Student: The target is alcohol dehydrogenase from Leptospirillum.

Target sequence: MKAYVIDHVADDPGHALRAVEKNPPLPGPGEVRVRMRSASLNFRDLRIFRGQYRPSLPLPLVPLSDGCGIVEAIGDHVREFIPGDRVATTFFQDAPSGGSPASSSRVTLGCERDGVLSEWVTVPASGLVPVPDHLSDSEASTLTCAGLTAWNALMEGDSVRPGEVVLIQGTGGVSIFALQFARLSGCRTIVLSRHDEKLERARKLGASETINIRACPQWEQEVLKRTDGRGVDRVIEVTGGESLPRSLEATRTGGQIQVIGVLSGVESRVSLLPVLMKEIRLRGLLVGDRPMFLRMNRAVEANRLIPVVDRIFSFEEAVEAYRMLDRGAAFGKLVVRIADP

Starting minibinder: GEEAERIRRQIELLQRVAAKNRQPIIDRYIAKGLTREQAEELYEMTLRTFRVLFLIDVVDHGERFTEEKLSQAFRNFARGELFDERRRRGMI

Co-folded model of the target and the binder:
């Protein structure tokens, strides 16, 4: 079976990743072997091969968490799936029931364990979900991390309500899913980007408003202007760093900031006064669990939502997919086709 | 108990690894164009962030670092993320 592995840490994906031949084991009790069709990239996958995500990586490591494929074989006691079922992988593999996994032990594909950038993967049955029927394999492969993160940020816990204003940073995978889910929920959306062409694409997807942050460096003031001084109800914070103080200014009294990513930095100097005086809630979240995924899939099915796939790369082009992601060139998700239907 | 003792020894190991690597990392940051003050601030931020990830590995995943493995992990971590001008410039 063809696979990619990270066999050492490097700055360039062409040096870190190597194509290999290997055979997947037969599935043990409770396990499922999946013939992979498509996999998608997340920003963390850049940090993983660079040694900037987790101090201890089990090298050599098959990368990527997000995949869609066909069940090929099942081990003993598997009742959830049969051969021929179309499935997507879950990000966390150690939380089979509803609620939180053991709080101190989270295992993800493409980081703690071999991921999905291979022709076959063997995982616990609890590490898979059925795929919405209307989605292509490539579209379904985008749901595992980016889709579920956006769903969790908007819909789980204190969900958005119709008429609320959602500020969305950038046009990457999480951001575009957040745009789609906010629109389905009747929200007004403001999308930030450095690129007019990406903002035009966001408007065509139904963004209510857009701001080019190169043209408007003090974008938090523009957000306040467009909200009549009130601010937004919810911020999808994927940037971190210098963005967070601006997000605090742009957020209304009683609003919330969903802390999801740190593209520009893991630390921020912030004044506590806006947090205190405006009673702003900062909520960290890390993707979501299997029950959330199943809830998201019902909404995707009911609304016939189509994930945005910017480009599909061949298996041999995997390194170029990483490079495109690293350049910030993507709108929505980048996918690697592993096998034809 | 034994688990607490293991974790304590790993924390002490990080302290030694951080101390040994501090000046070489700061020197590298200065060579990339930072002032000494900026480089020292970046180093401390890097160490604080790495410690969070380190404790997740040690406490949550049961990791037992050797000095060599931990030193390499810390140097790899310090090499890139916080200096990436492309990521620092942009919301995407």
């Amino acid at each position: 079976m063809k696979a990619y592995v990270i066999d050492h840490v490097a700055d360039d994906p062409g040096h870190a990743l190597r194509a290999v031949e290997k055979n997947p084991p037969l599935p043990g009790p409770g396990e499922v072997r999946v013939r992979m069709r498509s996999a998608s990239l997340n920003f963390r996958d850049l940090r993983i091969f660079r040694g900037q995500y987790r101090p201890s990586l089990p090298l050599p490591l098959v990368p990527l968490s997000d995949g869609c494929g066909i069940v090929e074989a099942i081990g003993d006691h598997v009742r959830e799936f049969i051969p021929g079922d179309r499935v997507a992988t879950t990000f966390f593999q150690d939380a089979p029931s509803g609620g939180s996994p053991a709080s101190s032990s989270r295992v993800t594909l493409g980081c703690e364990r071999d991921g999905v950038l291979s022709e076959w993967v063997t995982v616990p049955a609890s590490g898979l979900v059925p795929v919405p029927d209307h989605l292509s394999d490539s579209e379904a492969s985008t749901l595992t991390c980016a889709g579920l993160t956006a769903w969790n940020a908007l819909m789980e816990g204190d969900s958005v309500r119709p008429g609320e204003v959602v500020l969305i940073q950038g046009t990457g995978g999480v951001s575009i899913f957040a745009l789609q889910f906010a629109r389905l929920s009747g929200c007004r959306t403001i999308v930030l980007s450095r690129h007019d062409e990406k903002l035009e694409r966001a408007r065509k997807l139904g963004a209510s408003e857009t701001i080019n942050i190169r043209a408007c460096p003090q974008w938090e003031q523009e957000v306040l202007k467009r909200t009549d001084g009130r601010g937004v109800d919810r911020v999808i914070e994927v940037t971190g760093g210098e963005s967070l103080p601006r997000s605090l200014e742009a957020t209304r009294t009683g609003g919330q900031i969903q802390v999801i990513g740190v593209l520009s930095g893991v630390e921020s100097r912030v004044s506590l006064l806006p947090v205190l005086m405006k009673e702003i809630r900062l909520r960290g979240l890390l993707v979501g669990d299997r029950p959330m995924f199943l809830r998201m899939n019902r909404a995707v099915e009911a609304n016939r939502l189509i994930p945005v796939v910017d480009r599909i790369f061949s298996f041999e082009e995997a390194v170029e997919a990483y490079r495109m992601l690293d350049r910030g060139a993507a709108f929505g998700k980048l996918v690697v086709r592993i096998a034809d239907p | 108990g034994e688990e607490a003792e293991r974790i304590r020894r790993q924390i002490e190991l990080l302290q030694r690894v951080a101390a040994k690597n501090r000046q070489p990392i700061i020197d590298r940051y200065i060579a990339k164009g930072l002032t000494r003050e900026q480089a020292e601030e970046l180093y401390e931020m890097t160490l604080r962030t790495f410690r969070v990830l380190f404790l997740i590995d040690v406490v949550d995943h049961g990791e037992r670092f050797t000095e060599e493995k931990l030193s390499q992990a810390f140097r790899n971590f310090a090499r890139g993320e916080l200096f990436d001008e492309r990521r620092r410039r942009g919301m995407i």

All structures and binding outcomes here are predictions, with no experiment behind them.

What does the binder mutation F50E do?

Tutor: Predicted affinity is lower. F50, in the binder's second helix, rests against target P55, and with glutamate there the binder cannot be placed reliably. A charged group is probably a poor partner for proline's nonpolar ring. The starting design remains the parent.

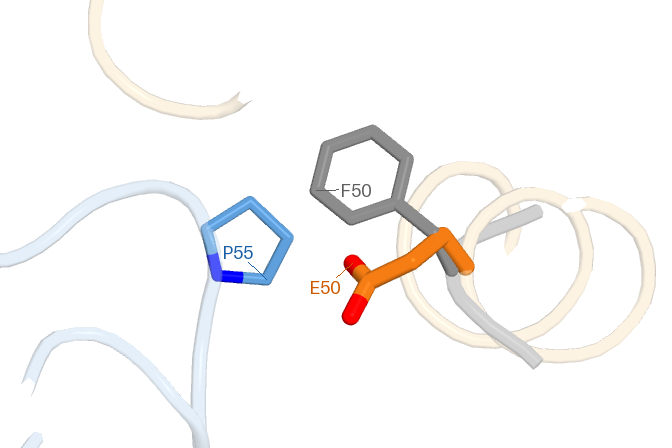
F50E overlaid on the parent's pose near target P55, with the old side chain gray, the new one orange and target residues blue. In every panel, a dashed line is a polar contact in that particular model; the description keeps to bonds found in a majority of the models.

Student: What about F77W, in the third helix?

Tutor: Computed binding goes up, and this design becomes the parent. Phenylalanine touches only target Q52, whereas tryptophan spans Q52, Y53 and R54, so its broader ring plausibly covers this loop better. The binder also shifts: its G80 and D84 gain hydrogen bonds to target Q52, and F83 meets target R50, though some contacts with target R54 and S56 disappear.

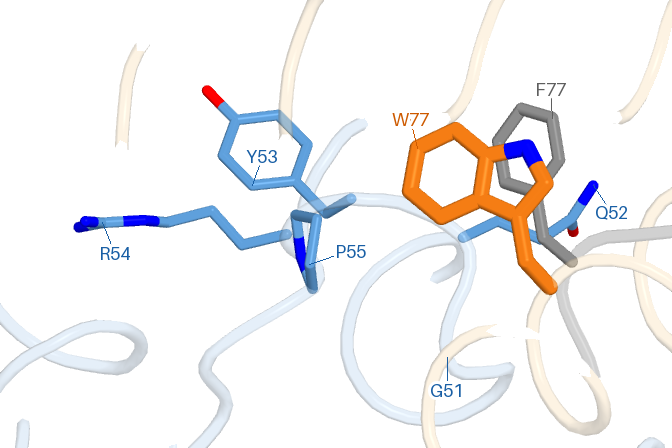
F77W beside target Q52, Y53 and R54.

Student: And D57S together with F83W?

Tutor: That is a far poorer predicted binder, so neither mutation is kept. In the parent, D57 on the second helix forms a salt bridge with target R54, while F83 on the third lies against target D11 and R50. The variant has no dependable pose. Lost charge, added bulk or both could be responsible.

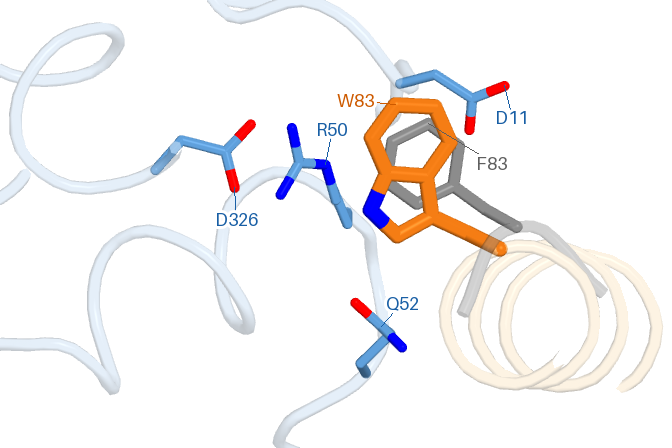
F83W among target D11, R50, Q52 and D326.

Student: How does R87L fare?

Tutor: The calculation disfavors it, and the parent stands. Binder R87, in the third helix, sits near the like charge of target R50, but also makes a salt bridge and a backbone hydrogen bond with target D326. Leucine finds no lasting partner, and the binder moves, taking W77 off target Y53 and R54. The link to D326 seems to outweigh any repulsion.

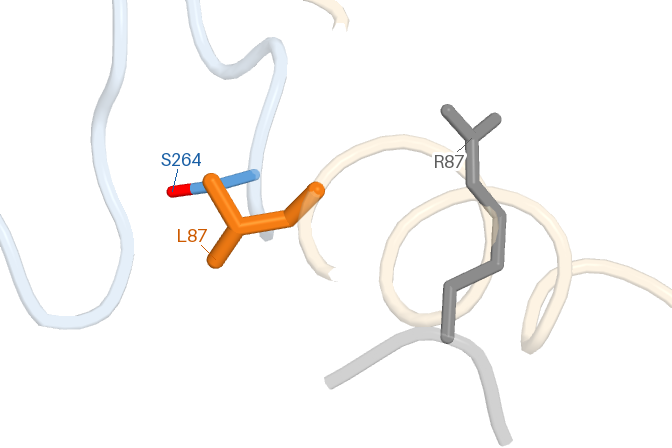
R87L near target S264, with the parent overlaid on the new pose.

Student: What happens with L53F, in the second helix?

Tutor: It is predicted to strengthen binding and is carried forward. Leucine contacts target P55 alone, while phenylalanine also reaches target Y53. An aromatic ring likely suits this pair of neighboring rings. Binder W77 now meets P55 too, and D57 gains a hydrogen bond to target S56, although binder R79 loses its salt bridge with target D11.

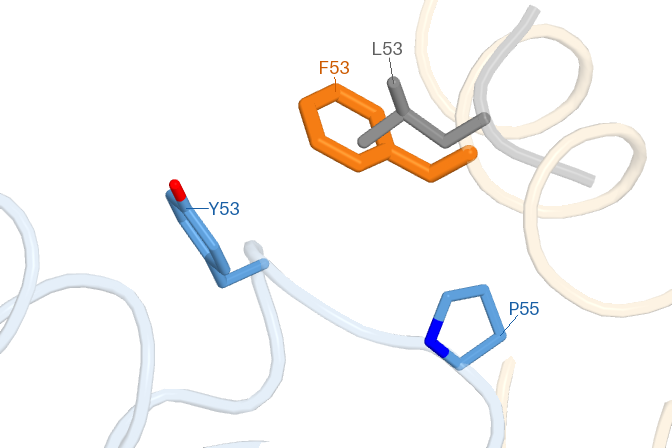
L53F beside target Y53 and P55.

Student: What does D57E do?

Tutor: Computed binding goes down sharply, so aspartate stays. Both acids pair with target R54, but aspartate also hydrogen-bonds to the backbone and side chain of target S56. Glutamate gives up those bonds and leans on R54 and P55, while binder F65 loses touch with P55. One extra methylene apparently spoils the geometry, even with the charge preserved.

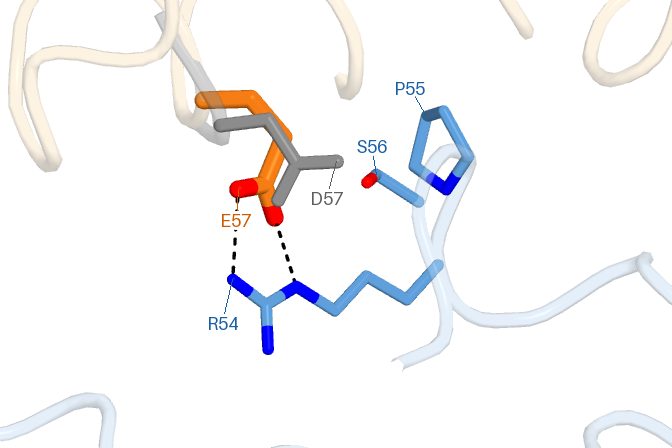
D57E with target R54, P55 and S56.

Student: And F50M?

Tutor: This design is a poorer predicted binder and is set aside. Methionine still touches target P55. Elsewhere, binder R79 regains its salt bridge with target D11, and binder R88 leaves target S264. These contacts don't clearly explain the decline, though a flexible chain may fit proline less snugly than a flat ring does.

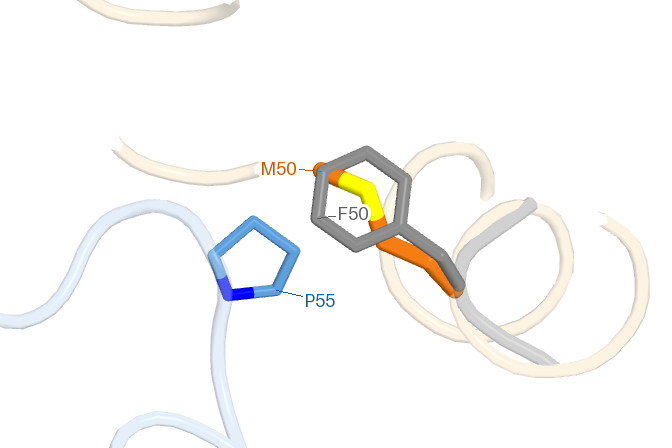
F50M next to target P55.

Student: What comes of combining F50W and R88Y?

Tutor: Predicted affinity is much lower, and the parent is unchanged. Its F50 meets target P55, and its R88, in the third helix, meets target S264. With both replaced, no trustworthy binding arrangement emerges. Either new ring might be hard to accommodate, but this design cannot say which.

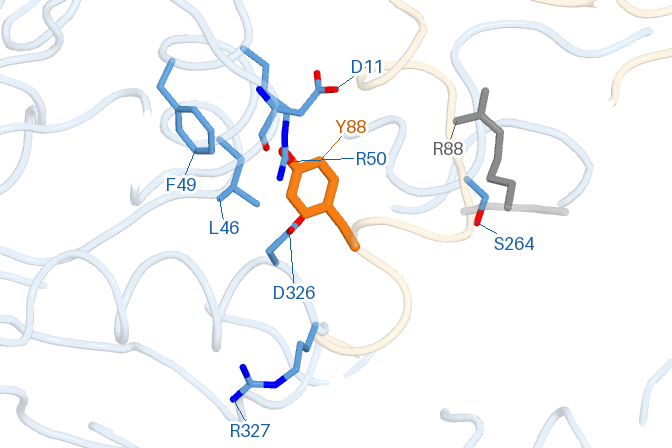
R88Y overlaid on the parent's pose, with target residues including R50, S264 and D326.

Student: How about T49E with G80A?

Tutor: The calculation favors the pair, making this the new parent. On the second helix, T49 only grazes target V266, whereas E49 rests against it and forms a salt bridge with target R47, which binder D84 relinquishes. On the third, G80's backbone hydrogen bond to target Q52 gives way to alanine nestling against target R50 and Q52. Binder R79 also recovers its bridge to target D11. Charge pairing and a small, helix-friendly methyl group could both help, but their effects aren't separated.

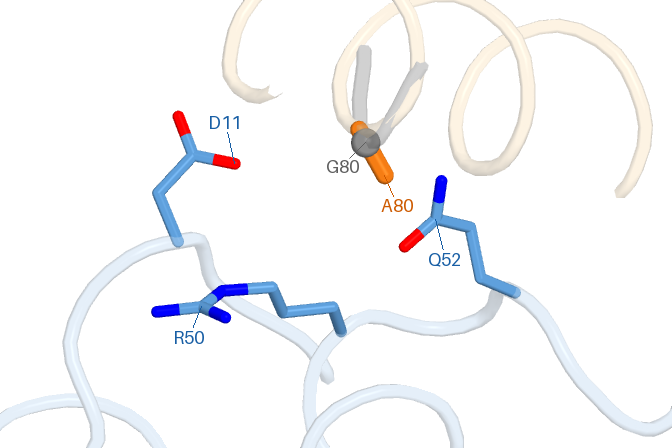
G80A among target D11, R50 and Q52.

Student: What is the result of F50K?

Tutor: It is predicted to weaken binding greatly, so phenylalanine is retained. The ring that covers target P55 is gone, and the binder's placement becomes uncertain. Since both charges fare poorly here, the likely problem is losing a well-shaped nonpolar surface.

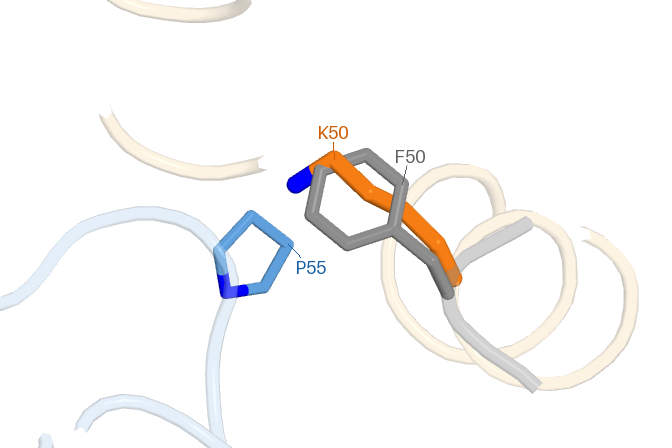
F50K near target P55.

Student: And E81M, in the third helix?

Tutor: Predicted affinity is higher, and this design takes over as parent. Glutamate hydrogen-bonds to target Q52, which methionine merely brushes, and binder M45 loosens from target V266 and E267. The contacts therefore don't account for the gain. Perhaps a nonpolar side chain is easier to shield from water at this edge.

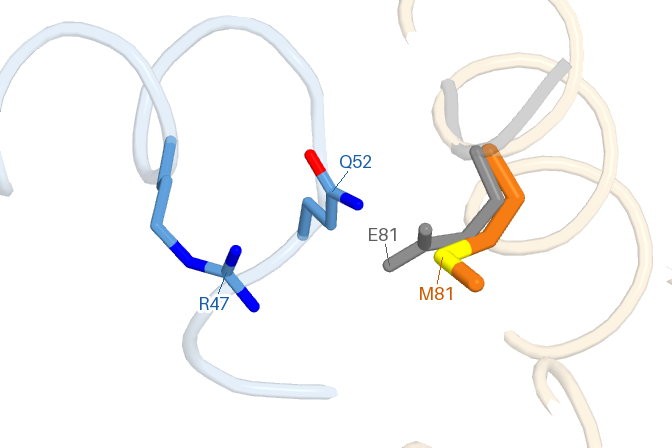
E81M with target R47 and Q52.

Student: What does E49P do?

Tutor: It is strongly disfavored by the calculation and is dropped. Proline keeps the contact with target V266 but cannot make glutamate's salt bridge to target R47. Lacking a backbone amide hydrogen, it may also distort the second helix. That would fit the losses further along, where binder F53 leaves target Y53 and D57 loses a hydrogen bond to target S56.

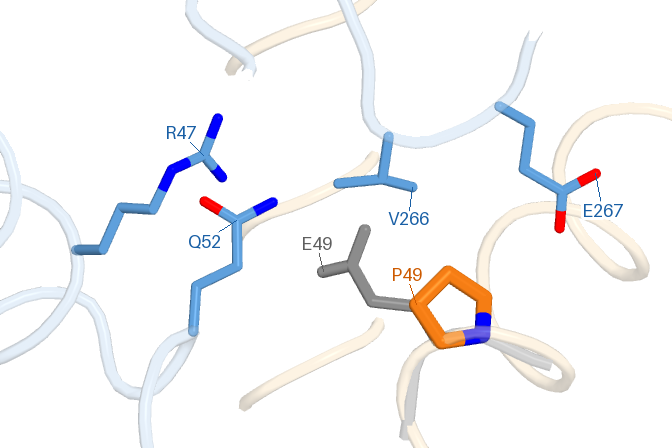
E49P among target R47, Q52, V266 and E267.

Student: How do E63Q and M81T fare together?

Tutor: Computed binding goes down, so the parent stays. Binder position 63, in a loop, touches target S56 with either side chain. T81 forms a hydrogen bond to target Q52, which methionine hardly reaches. The decline fits a nonpolar preference at 81, but removing the charge at 63 could equally matter. An added hydrogen bond does not guarantee a better prediction.

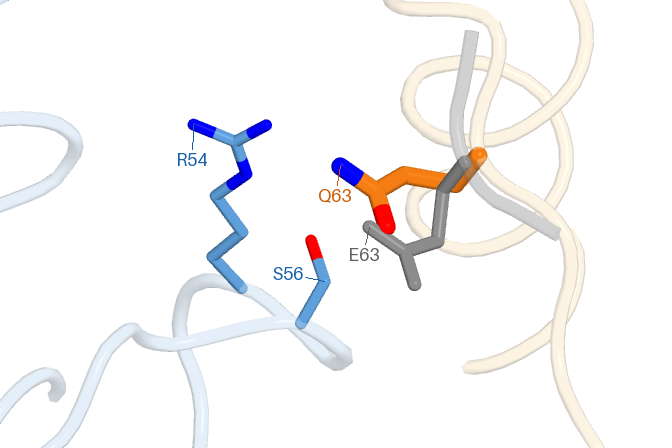
E63Q beside target R54 and S56.

Student: What about F50N?

Tutor: The design is a much poorer predicted binder and is not kept. Small, polar asparagine replaces the ring against target P55, and no reliable pose results. Asparagine is neutral, which again suggests that the missing nonpolar surface matters, beyond any effect of charge.

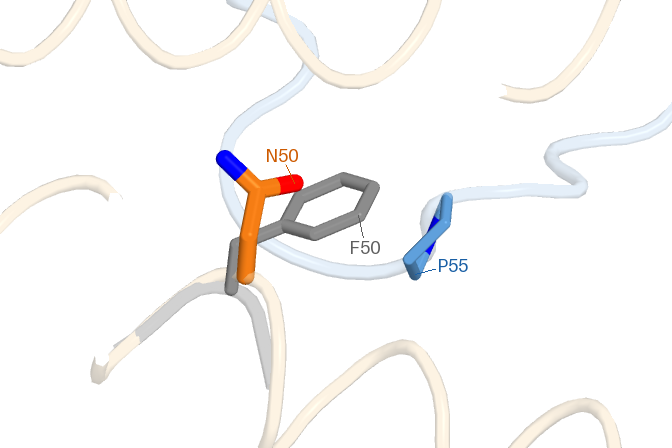
F50N overlaid on the parent's pose near target P55.

Student: And M45W with H61Q, both in the second helix?

Tutor: Predicted affinity is far lower, and both are discarded. W45 settles against target E267, which methionine only skims, but binder R48 loses its salt bridge to that residue. H61 contacts target R54, R106 and E112, while glutamine retains only R106. Tryptophan may disturb the charge pair, or glutamine may fill histidine's space poorly; neither is tested alone.

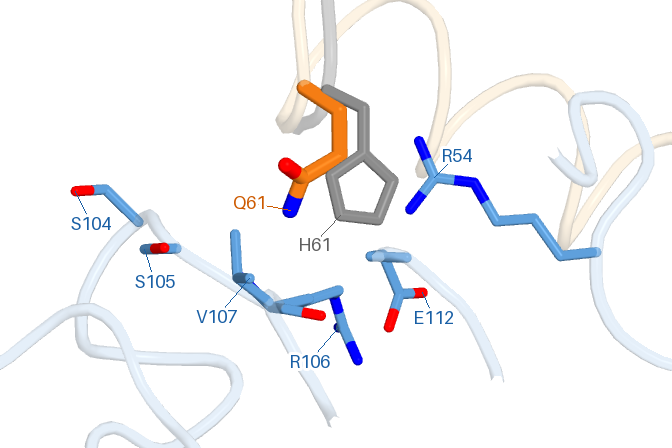
H61Q with target residues including R54, R106 and E112.

Student: Which design is best overall?

Tutor: The one carrying T49E, L53F, F77W, G80A and E81M. It is a far better predicted binder than the start, with a confidently modelled interface.

Its sequence: GEEAERIRRQIELLQRVAAKNRQPIIDRYIAKGLTREQAEELYEMTLREFRVFFLIDVVDHGERFTEEKLSQAFRNWARAMLFDERRRRGMI

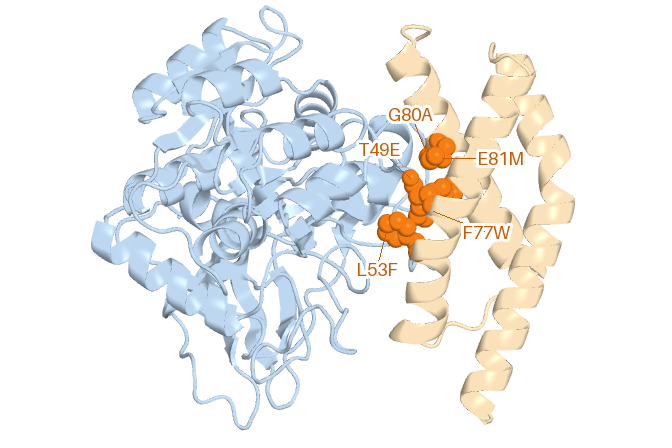
The final complex, with the target pale blue, the binder pale orange and side chains that differ from the start as orange spheres.

Student: So what does this target want from a binder?

Tutor: The predictions favor aromatic side chains around the target's loop from Q52 to P55: phenylalanine at binder positions 50 and 53, and tryptophan at 77. Beside them, the short acid D57 pairs with target R54 while hydrogen-bonding to target S56.

Around that center, they favor complementary charges, with binder R48 facing target E267, E49 facing target R47, D60 facing target R106, R79 facing target D11 and R87 facing target D326. Methionine is preferred to glutamate at binder position 81. The best design also has a small alanine at 80, histidine at 61 and phenylalanine at 83, though the evidence for those comes from paired mutations.

The predictions argue against charged, polar or flexible replacements for binder F50, a longer acid at 57, proline at 49 and leucine in place of R87.